How does a binder grip a surface where greasy side chains lie among charged and polar ones, partly on strands and partly on loops? This site on small nuclear ribonucleoprotein Sm D2, from Protostomia, poses that problem, because covering its hydrocarbon also takes water away from groups that need partners.

The target sequence is: MSVQKPKSEMTSEELSKLEEEEFNTGPLSVLTQSVKNNTQVLINCRNNKKLLGRVKAFDRHFNLVLENVKEMWTEIPKSGKGQKKSKPVNKDRYISKMFLRGDSVILIIRNPLAGPNK

Our starting nanobody is: QVQLQESGGGLVQAGGSLRLSCTTSGFTSGDFILSWFRQAPGEEREFVGAIWTIFDVTDYADSVEGRFTISRDNAKNTFYLQMNSLKTEDTAVYYCARVSLRELLRGVPNPEIVWGQGTQVTVSS

Here is the predicted structure of the unmutated complex.
């Protein structure tokens, strides 16, 4: 990755173009593609929850605005009497729109096949 | 060696329904994204929908949302595309595909995508 000149010497327009290139080619490009194609992403969060939803907006710190989110997690219920071991139970809830702090994000996955053409 | 095979294609009148099946051979379980695509003659392959096997969450292209439904039967290693209210523009060869979620979660740079052979769906007016 090369930078042609220092950012302190760039105009506002030059800085905007550099930022656009970083979002299209850098690690944030996964999010750019999700917003562009209106496709679902799977997000692993630090609280052991997964979010499956559509990214409406994001920034360079992975702060996200998500819509139509299914929040998913697994619980191990306490055993009833006589049960040796409980099976995990999948739980979910629907969230129409949410803000997610970037420091809560561990991993973001886009379906590599979803979208206009791959 | 993993293979996907579609079945259930055919000729159907507009407004009708059809269910496609995609069966995996030699594979039993795992976390996957299972997807359907279609390709009309002279056109690029188009995403139709997917089911994320984690919690069986579905995703659909806008053009089919509300008309098509994806489901699966783990015991048969099969997933389905139920197509309702079919239109002539739904005419295409339909393909199923599979991508490992485990490879995606580990950040494998070129995750293996397994494709089926395709099944023809023709919707007559």
């Amino acid at each position: 990755m090369s930078v042609q000149k220092p950012k302190s010497e760039m105009t506002s327009e030059e800085l905007s173009k550099l930022e656009e290139e970083e979002f299209n080619t850098g690690p944030l490009s996964v999010l750019t593609q999700s917003v562009k194609n209106n496709t679902q992403v799977l997000i692993n969060c630090r609280n052991n929850k997964k979010l499956l939803g559509r990214v409406k907006a994001f920034d360079r710190h992975f702060n996200l605005v998500l819509e139509n989110v299914k929040e998913m997690w697994t619980e191990i219920p306490k055993s009833g009497k006589g049960q040796k071991k409980s099976k995990p139970v999948n739980k979910d809830r629907y969230i129409s729109k949410m803000f997610l702090r970037g420091d809560s994000v561990i991993l973001i996955i886009r379906n590599p096949l979803a979208g206009p053409n791959k | 060696q993993v293979q996907l095979q579609e079945s259930g294609g055919g000729l159907v009148q507009a407004g009708g329904s059809l269910r496609l099946s995609c069966t995996t051979s030699g594979f039993t379980s795992g976390d996957f994204i299972l997807s359907w695509f279609r390709q009309a003659p002279g056109e690029e392959r188009e995403f139709v929908g997917a089911i994320w096997t984690i919690f069986d969450v579905t995703d659909y292209a806008d053009s089919v949302e509300g008309r098509f439904t994806i489901s699966r039967d783990n015991a048969k290693n099969t997933f389905y595309l139920q197509m309702n209210s079919l239109k002539t523009e739904d005419t295409a060869v339909y393909y199923c595909a599979r991508v490992s979620l485990r490879e995606l979660l580990r950040g494998v740079p070129n995750p293996e995508i397994v494709w089926g052979q395709g099944t023809q769906v023709t919707v007559s007016s």

Every structure and every effect on binding here comes from a computed model of the interface, and none is measured. Numbering runs sequentially along each chain and follows no antibody scheme. Target residues are marked as such, and all others are the binder's. Each mutant is compared with the parent sequence, the best design so far.

What happens with Leu101→Pro + Ile113→Phe, both in CDR3? Predicted affinity falls sharply. In the parent sequence, Leu101 grazes target Leu42 and Ile113 rests against target Leu113, but the mutant cannot be placed reliably. Proline may distort the loop, or the phenyl ring may crowd target Leu113.

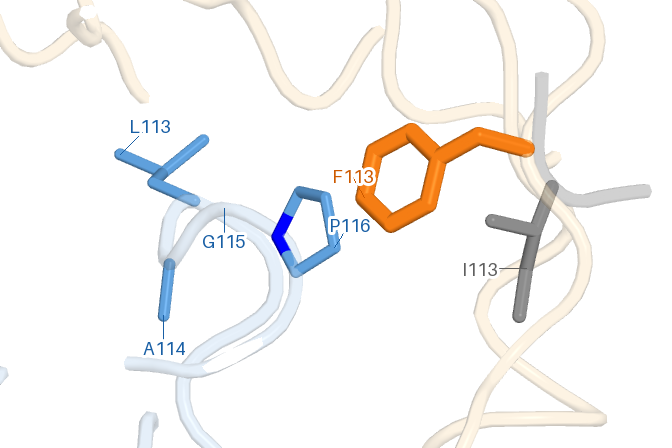
Ile113→Phe is shown by target Leu113 and Ala114, with the old side chain gray, the new one orange and the target blue. In every panel, a dashed line is a polar contact in that particular model; the description keeps to bonds found in a majority of the models.

How about Ile33→Tyr + Phe55→Asp? This mutant ranks lower, and its pose is uncertain. Ile33 in CDR1 ordinarily meets target Asn111, while Phe55 in CDR2 covers target Met72, Trp73 and Asn90. A carboxylate probably suits that largely nonpolar patch poorly, though the bulkier tyrosine may share the blame.

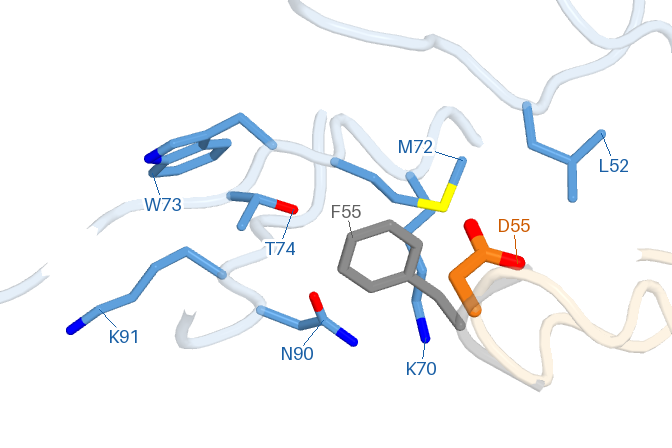
Phe55→Asp is laid onto the parent pose near target Met72, Trp73 and Asn90.

What do you expect from Ala97→Pro + Leu104→Trp in CDR3? The result is a large predicted loss, with no dependable pose. Before the edits, Ala97 brushes target Leu113 and Leu104 lies on target Ile109 and Pro112. Proline removes a backbone hydrogen-bond donor, and tryptophan may be too big for the leucine's place.

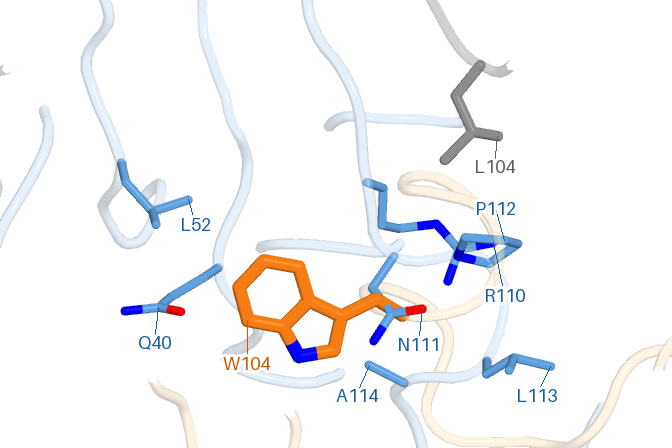
Leu104→Trp is overlaid on the parent pose beside target Asn111, Pro112 and Leu113.

Where does Ile33→Leu + Ala50→Thr land? It ranks higher and becomes the parent sequence. Leu33 keeps the contact with target Asn111, and Thr50 in CDR2 hydrogen-bonds to that same residue, which alanine hardly reaches. Elsewhere, Ser35 gains a hydrogen bond to the backbone of target Leu113, framework Phe47 settles against that leucine, and Phe55 reaches target Asp92. Giving the asparagine a polar partner plausibly helps, although the two edits are not separated.

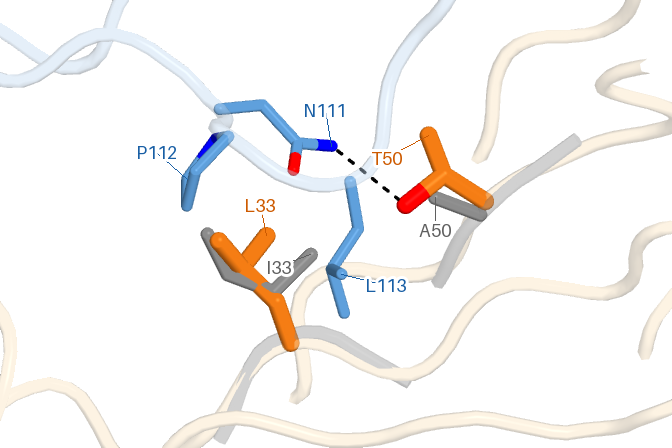
Ile33→Leu + Ala50→Thr appears with target Asn111, Pro112 and Leu113.

And Trp52→Thr + Val57→Leu, both in CDR2? The pair is computed to be strongly unfavorable. In the parent sequence, Trp52 spans target Gln40, Leu42, Leu52 and Asn111 and hydrogen-bonds to the glutamine, while Val57 touches target Leu52 and Lys70. The mutant has no trustworthy pose, but threonine seems too small to replace an indole that serves polar and nonpolar neighbors at once.

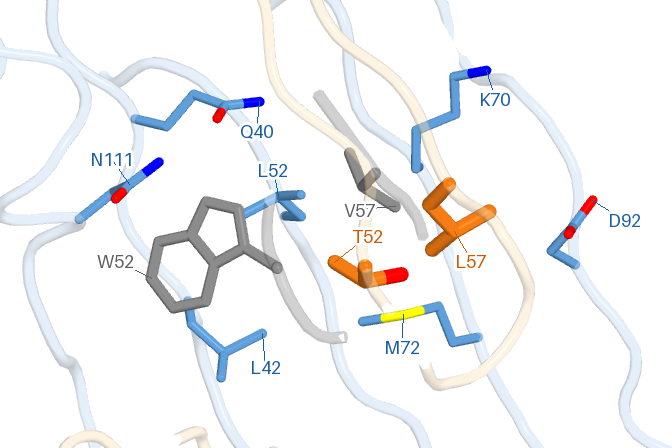
Trp52→Thr + Val57→Leu is drawn among target Gln40, Leu42, Leu52 and Lys70.

What does Leu105→Met + Glu112→Lys do in CDR3? Predicted affinity rises, and both edits are carried forward. Methionine lies against target Leu107 and Ile109 just as leucine does, and binder position 112 has no lasting target contact with either charge. The contacts do not explain this gain.

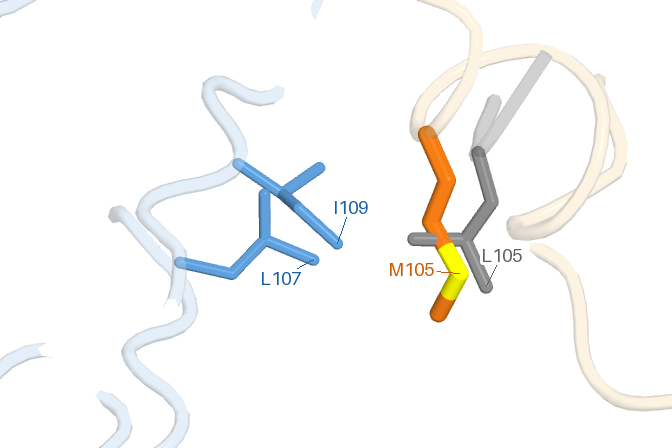
Leu105→Met is shown beside target Leu107 and Ile109.

How does Asp59→Gln + Ala97→His fare? It ranks far lower and cannot be placed with confidence. Asp59 in CDR2 normally touches target Gln40 and forms a salt bridge with target Arg54, which neutral glutamine cannot reproduce. Histidine may also be too large where Ala97 now sits against target Leu113.

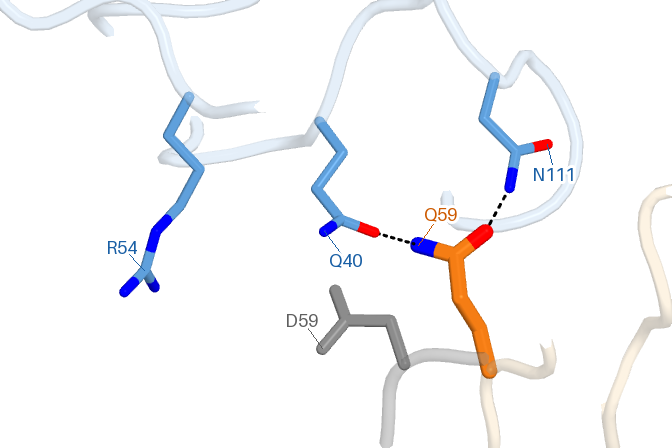
Asp59→Gln appears with target Gln40, Arg54 and Asn111.

What would you predict for Thr50→His + Arg98→Phe? This is a predicted loss. His50 keeps the hydrogen bond to target Asn111 and adds one to target Gln40, while CDR3 position 98 only skims target Leu113 either way. Leu33 gains contact with target Leu113, and Phe55 with target Trp73. However, Trp52 and Asp59 lose their packing against target Gln40, as does Val99 against target Pro112. The extra hydrogen bond may not repay that rearrangement.

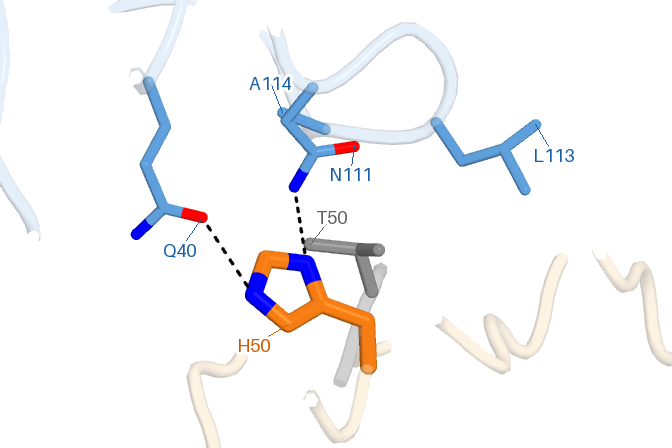
Thr50→His is drawn near target Gln40 and Asn111.

What follows from Phe55→Tyr + Asp59→Arg? Predicted affinity falls steeply, and no reliable pose emerges. Tyrosine adds a hydroxyl to a ring that contacts target Met72 and Asn90. Arginine puts a positive charge where aspartate pairs with target Arg54, so repulsion is a likely contributor.

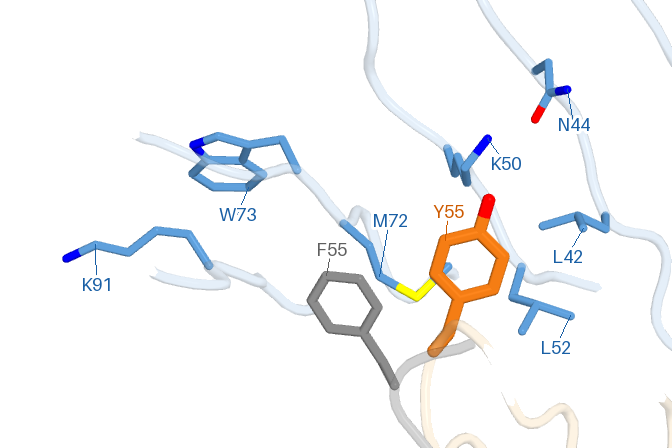
Phe55→Tyr is superimposed on the parent pose near target Lys50, Leu52 and Met72.

And Val57→Arg + Asp59→Trp? This mutant ranks far lower, with its placement unresolved. Tryptophan gives up the salt bridge to target Arg54, and a long cation replaces the valine beside target Leu52 and Lys70. Both bulk and charge could be at fault.

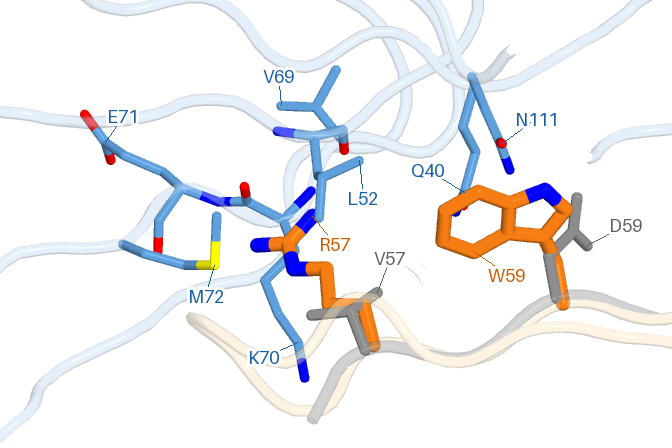
Val57→Arg + Asp59→Trp is laid onto the parent pose by target Gln40, Leu52 and Lys70.

How does the interface respond to Ser35→Lys + Ile113→Arg? These edits are computed to be highly unfavorable. Both original residues contact target Leu113, and Ser35 in CDR1 also hydrogen-bonds to its backbone. Without a credible mutant pose, we can only infer that long, charged side chains fit badly around that leucine.

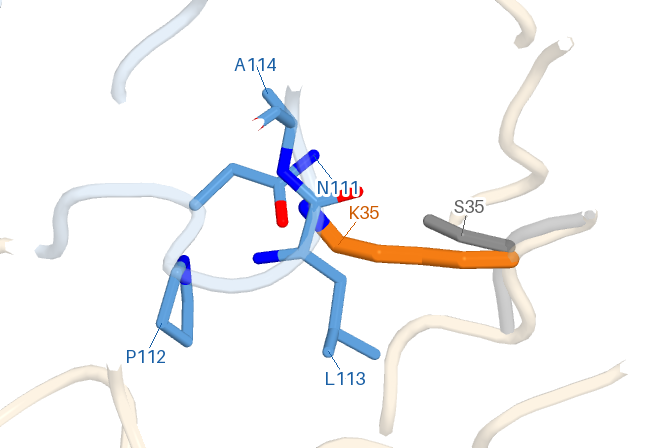
Ser35→Lys is overlaid on the parent pose with target Asn111, Leu113 and Ala114.

What of Thr50→Tyr + Ala97→Arg? It brings a large predicted loss and no convincing pose. Thr50 bonds to target Asn111 and Ala97 adjoins target Leu113, so much larger replacements may hold this target loop away from the binder.

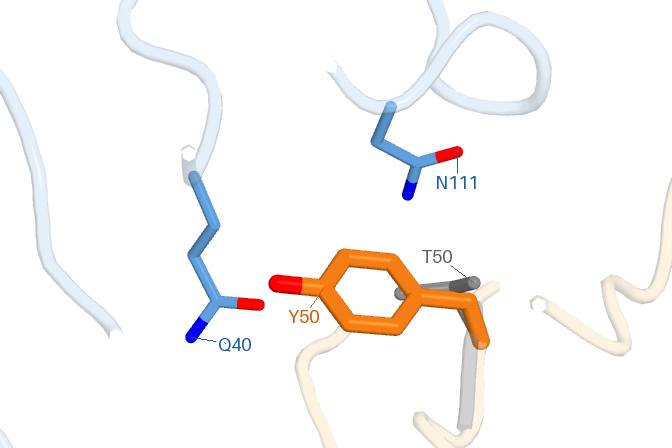
Thr50→Tyr is set onto the parent pose beside target Gln40 and Asn111.

How does Ile54→Phe + Phe55→Leu in CDR2 compare? It ranks lower. Position 54 exchanges its contact with target Lys50 for one with target Leu42, and position 55 exchanges target Asn90 for target Asp92. Both still touch target Met72, which suggests that shape matters here as well as nonpolar character.

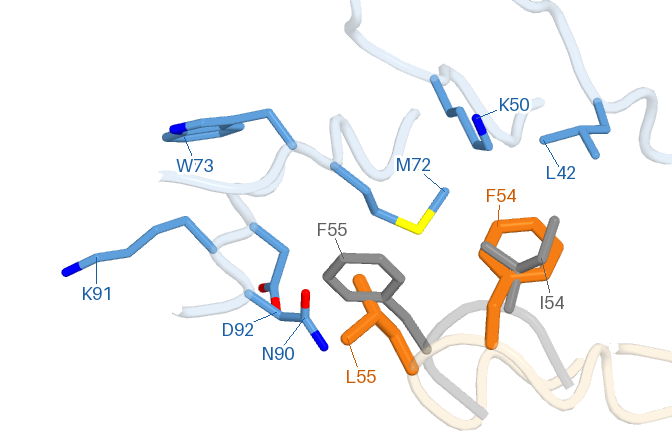
Ile54→Phe + Phe55→Leu is shown among target Leu42, Lys50, Met72, Asn90 and Asp92.

Which way does Leu33→Ile + Val57→Ser go? It is computed to be favorable and becomes the parent sequence. Position 33 returns to its starting residue and still touches target Asn111. Serine trades valine's contacts with target Leu52 and Lys70 for a hydrogen bond to target Gln40. A small hydroxyl may suit this spot better, though the isoleucine could also contribute.

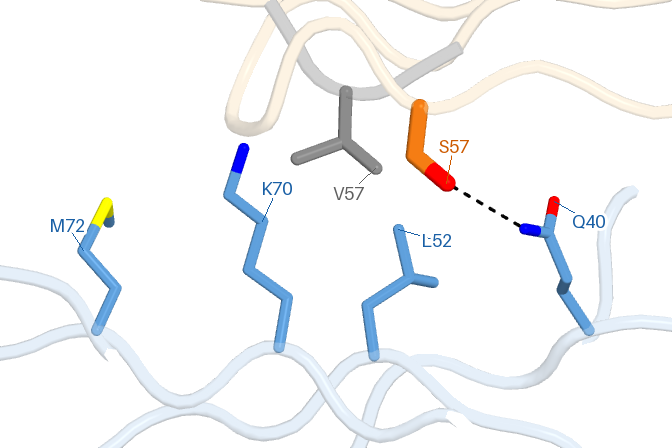
Val57→Ser appears with target Gln40, Leu52 and Lys70.

What happens with Thr50→Ala + Met105→Leu? Predicted affinity falls sharply. Leu105 touches target Leu107 and Ile109, whereas the parent's methionine now reaches only the first, but alanine cannot keep the hydrogen bond to target Asn111. Ser35 switches its own bond from the backbone of target Leu113 to that asparagine. Phe47 loses target Leu113 and Gly115, while framework Trp115 picks up the leucine. Thr50 may help seat this target loop, although its effect is not isolated.

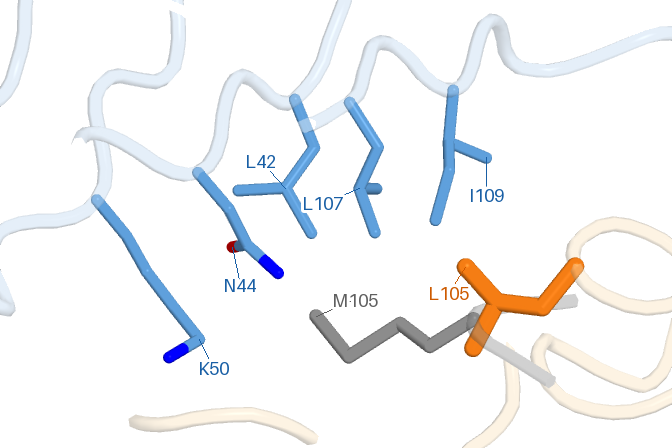
Met105→Leu is drawn near target Leu42, Leu107 and Ile109.

The best design overall carries Ala50→Thr + Val57→Ser + Leu105→Met + Glu112→Lys. It ranks far higher than the start, and its interface is predicted with moderate confidence.

Its sequence is: QVQLQESGGGLVQAGGSLRLSCTTSGFTSGDFILSWFRQAPGEEREFVGTIWTIFDSTDYADSVEGRFTISRDNAKNTFYLQMNSLKTEDTAVYYCARVSLRELMRGVPNPKIVWGQGTQVTVSS

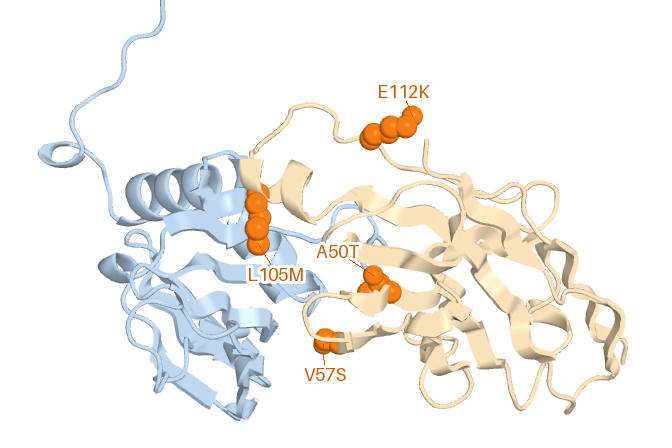
The final complex shows the target in pale blue and the binder in pale orange, with side chains that differ from the start as orange spheres.

So what does this target want? Every mutant carries two edits, so single-position lessons are inferences. Along the target's loop, the predictions favor hydroxyls at binder positions 50 and 35, bonding to target Asn111 and the backbone of target Leu113. That leucine is surrounded by nonpolar Phe37, Phe47, Val99 and Ile113, with small Ala97 leaving room.

Across the strands, they favor aromatic Trp52 and Phe55 over target Leu42 and Leu52, Ile54 against target Met72, and medium nonpolar side chains at 104 and 105. Small, polar Ser57 partners target Gln40, and acidic Asp59 pairs with target Arg54. The predictions argue against removing that acid, shrinking the aromatics, putting proline at 97 or 101, and adding bulk or charge around target Leu113.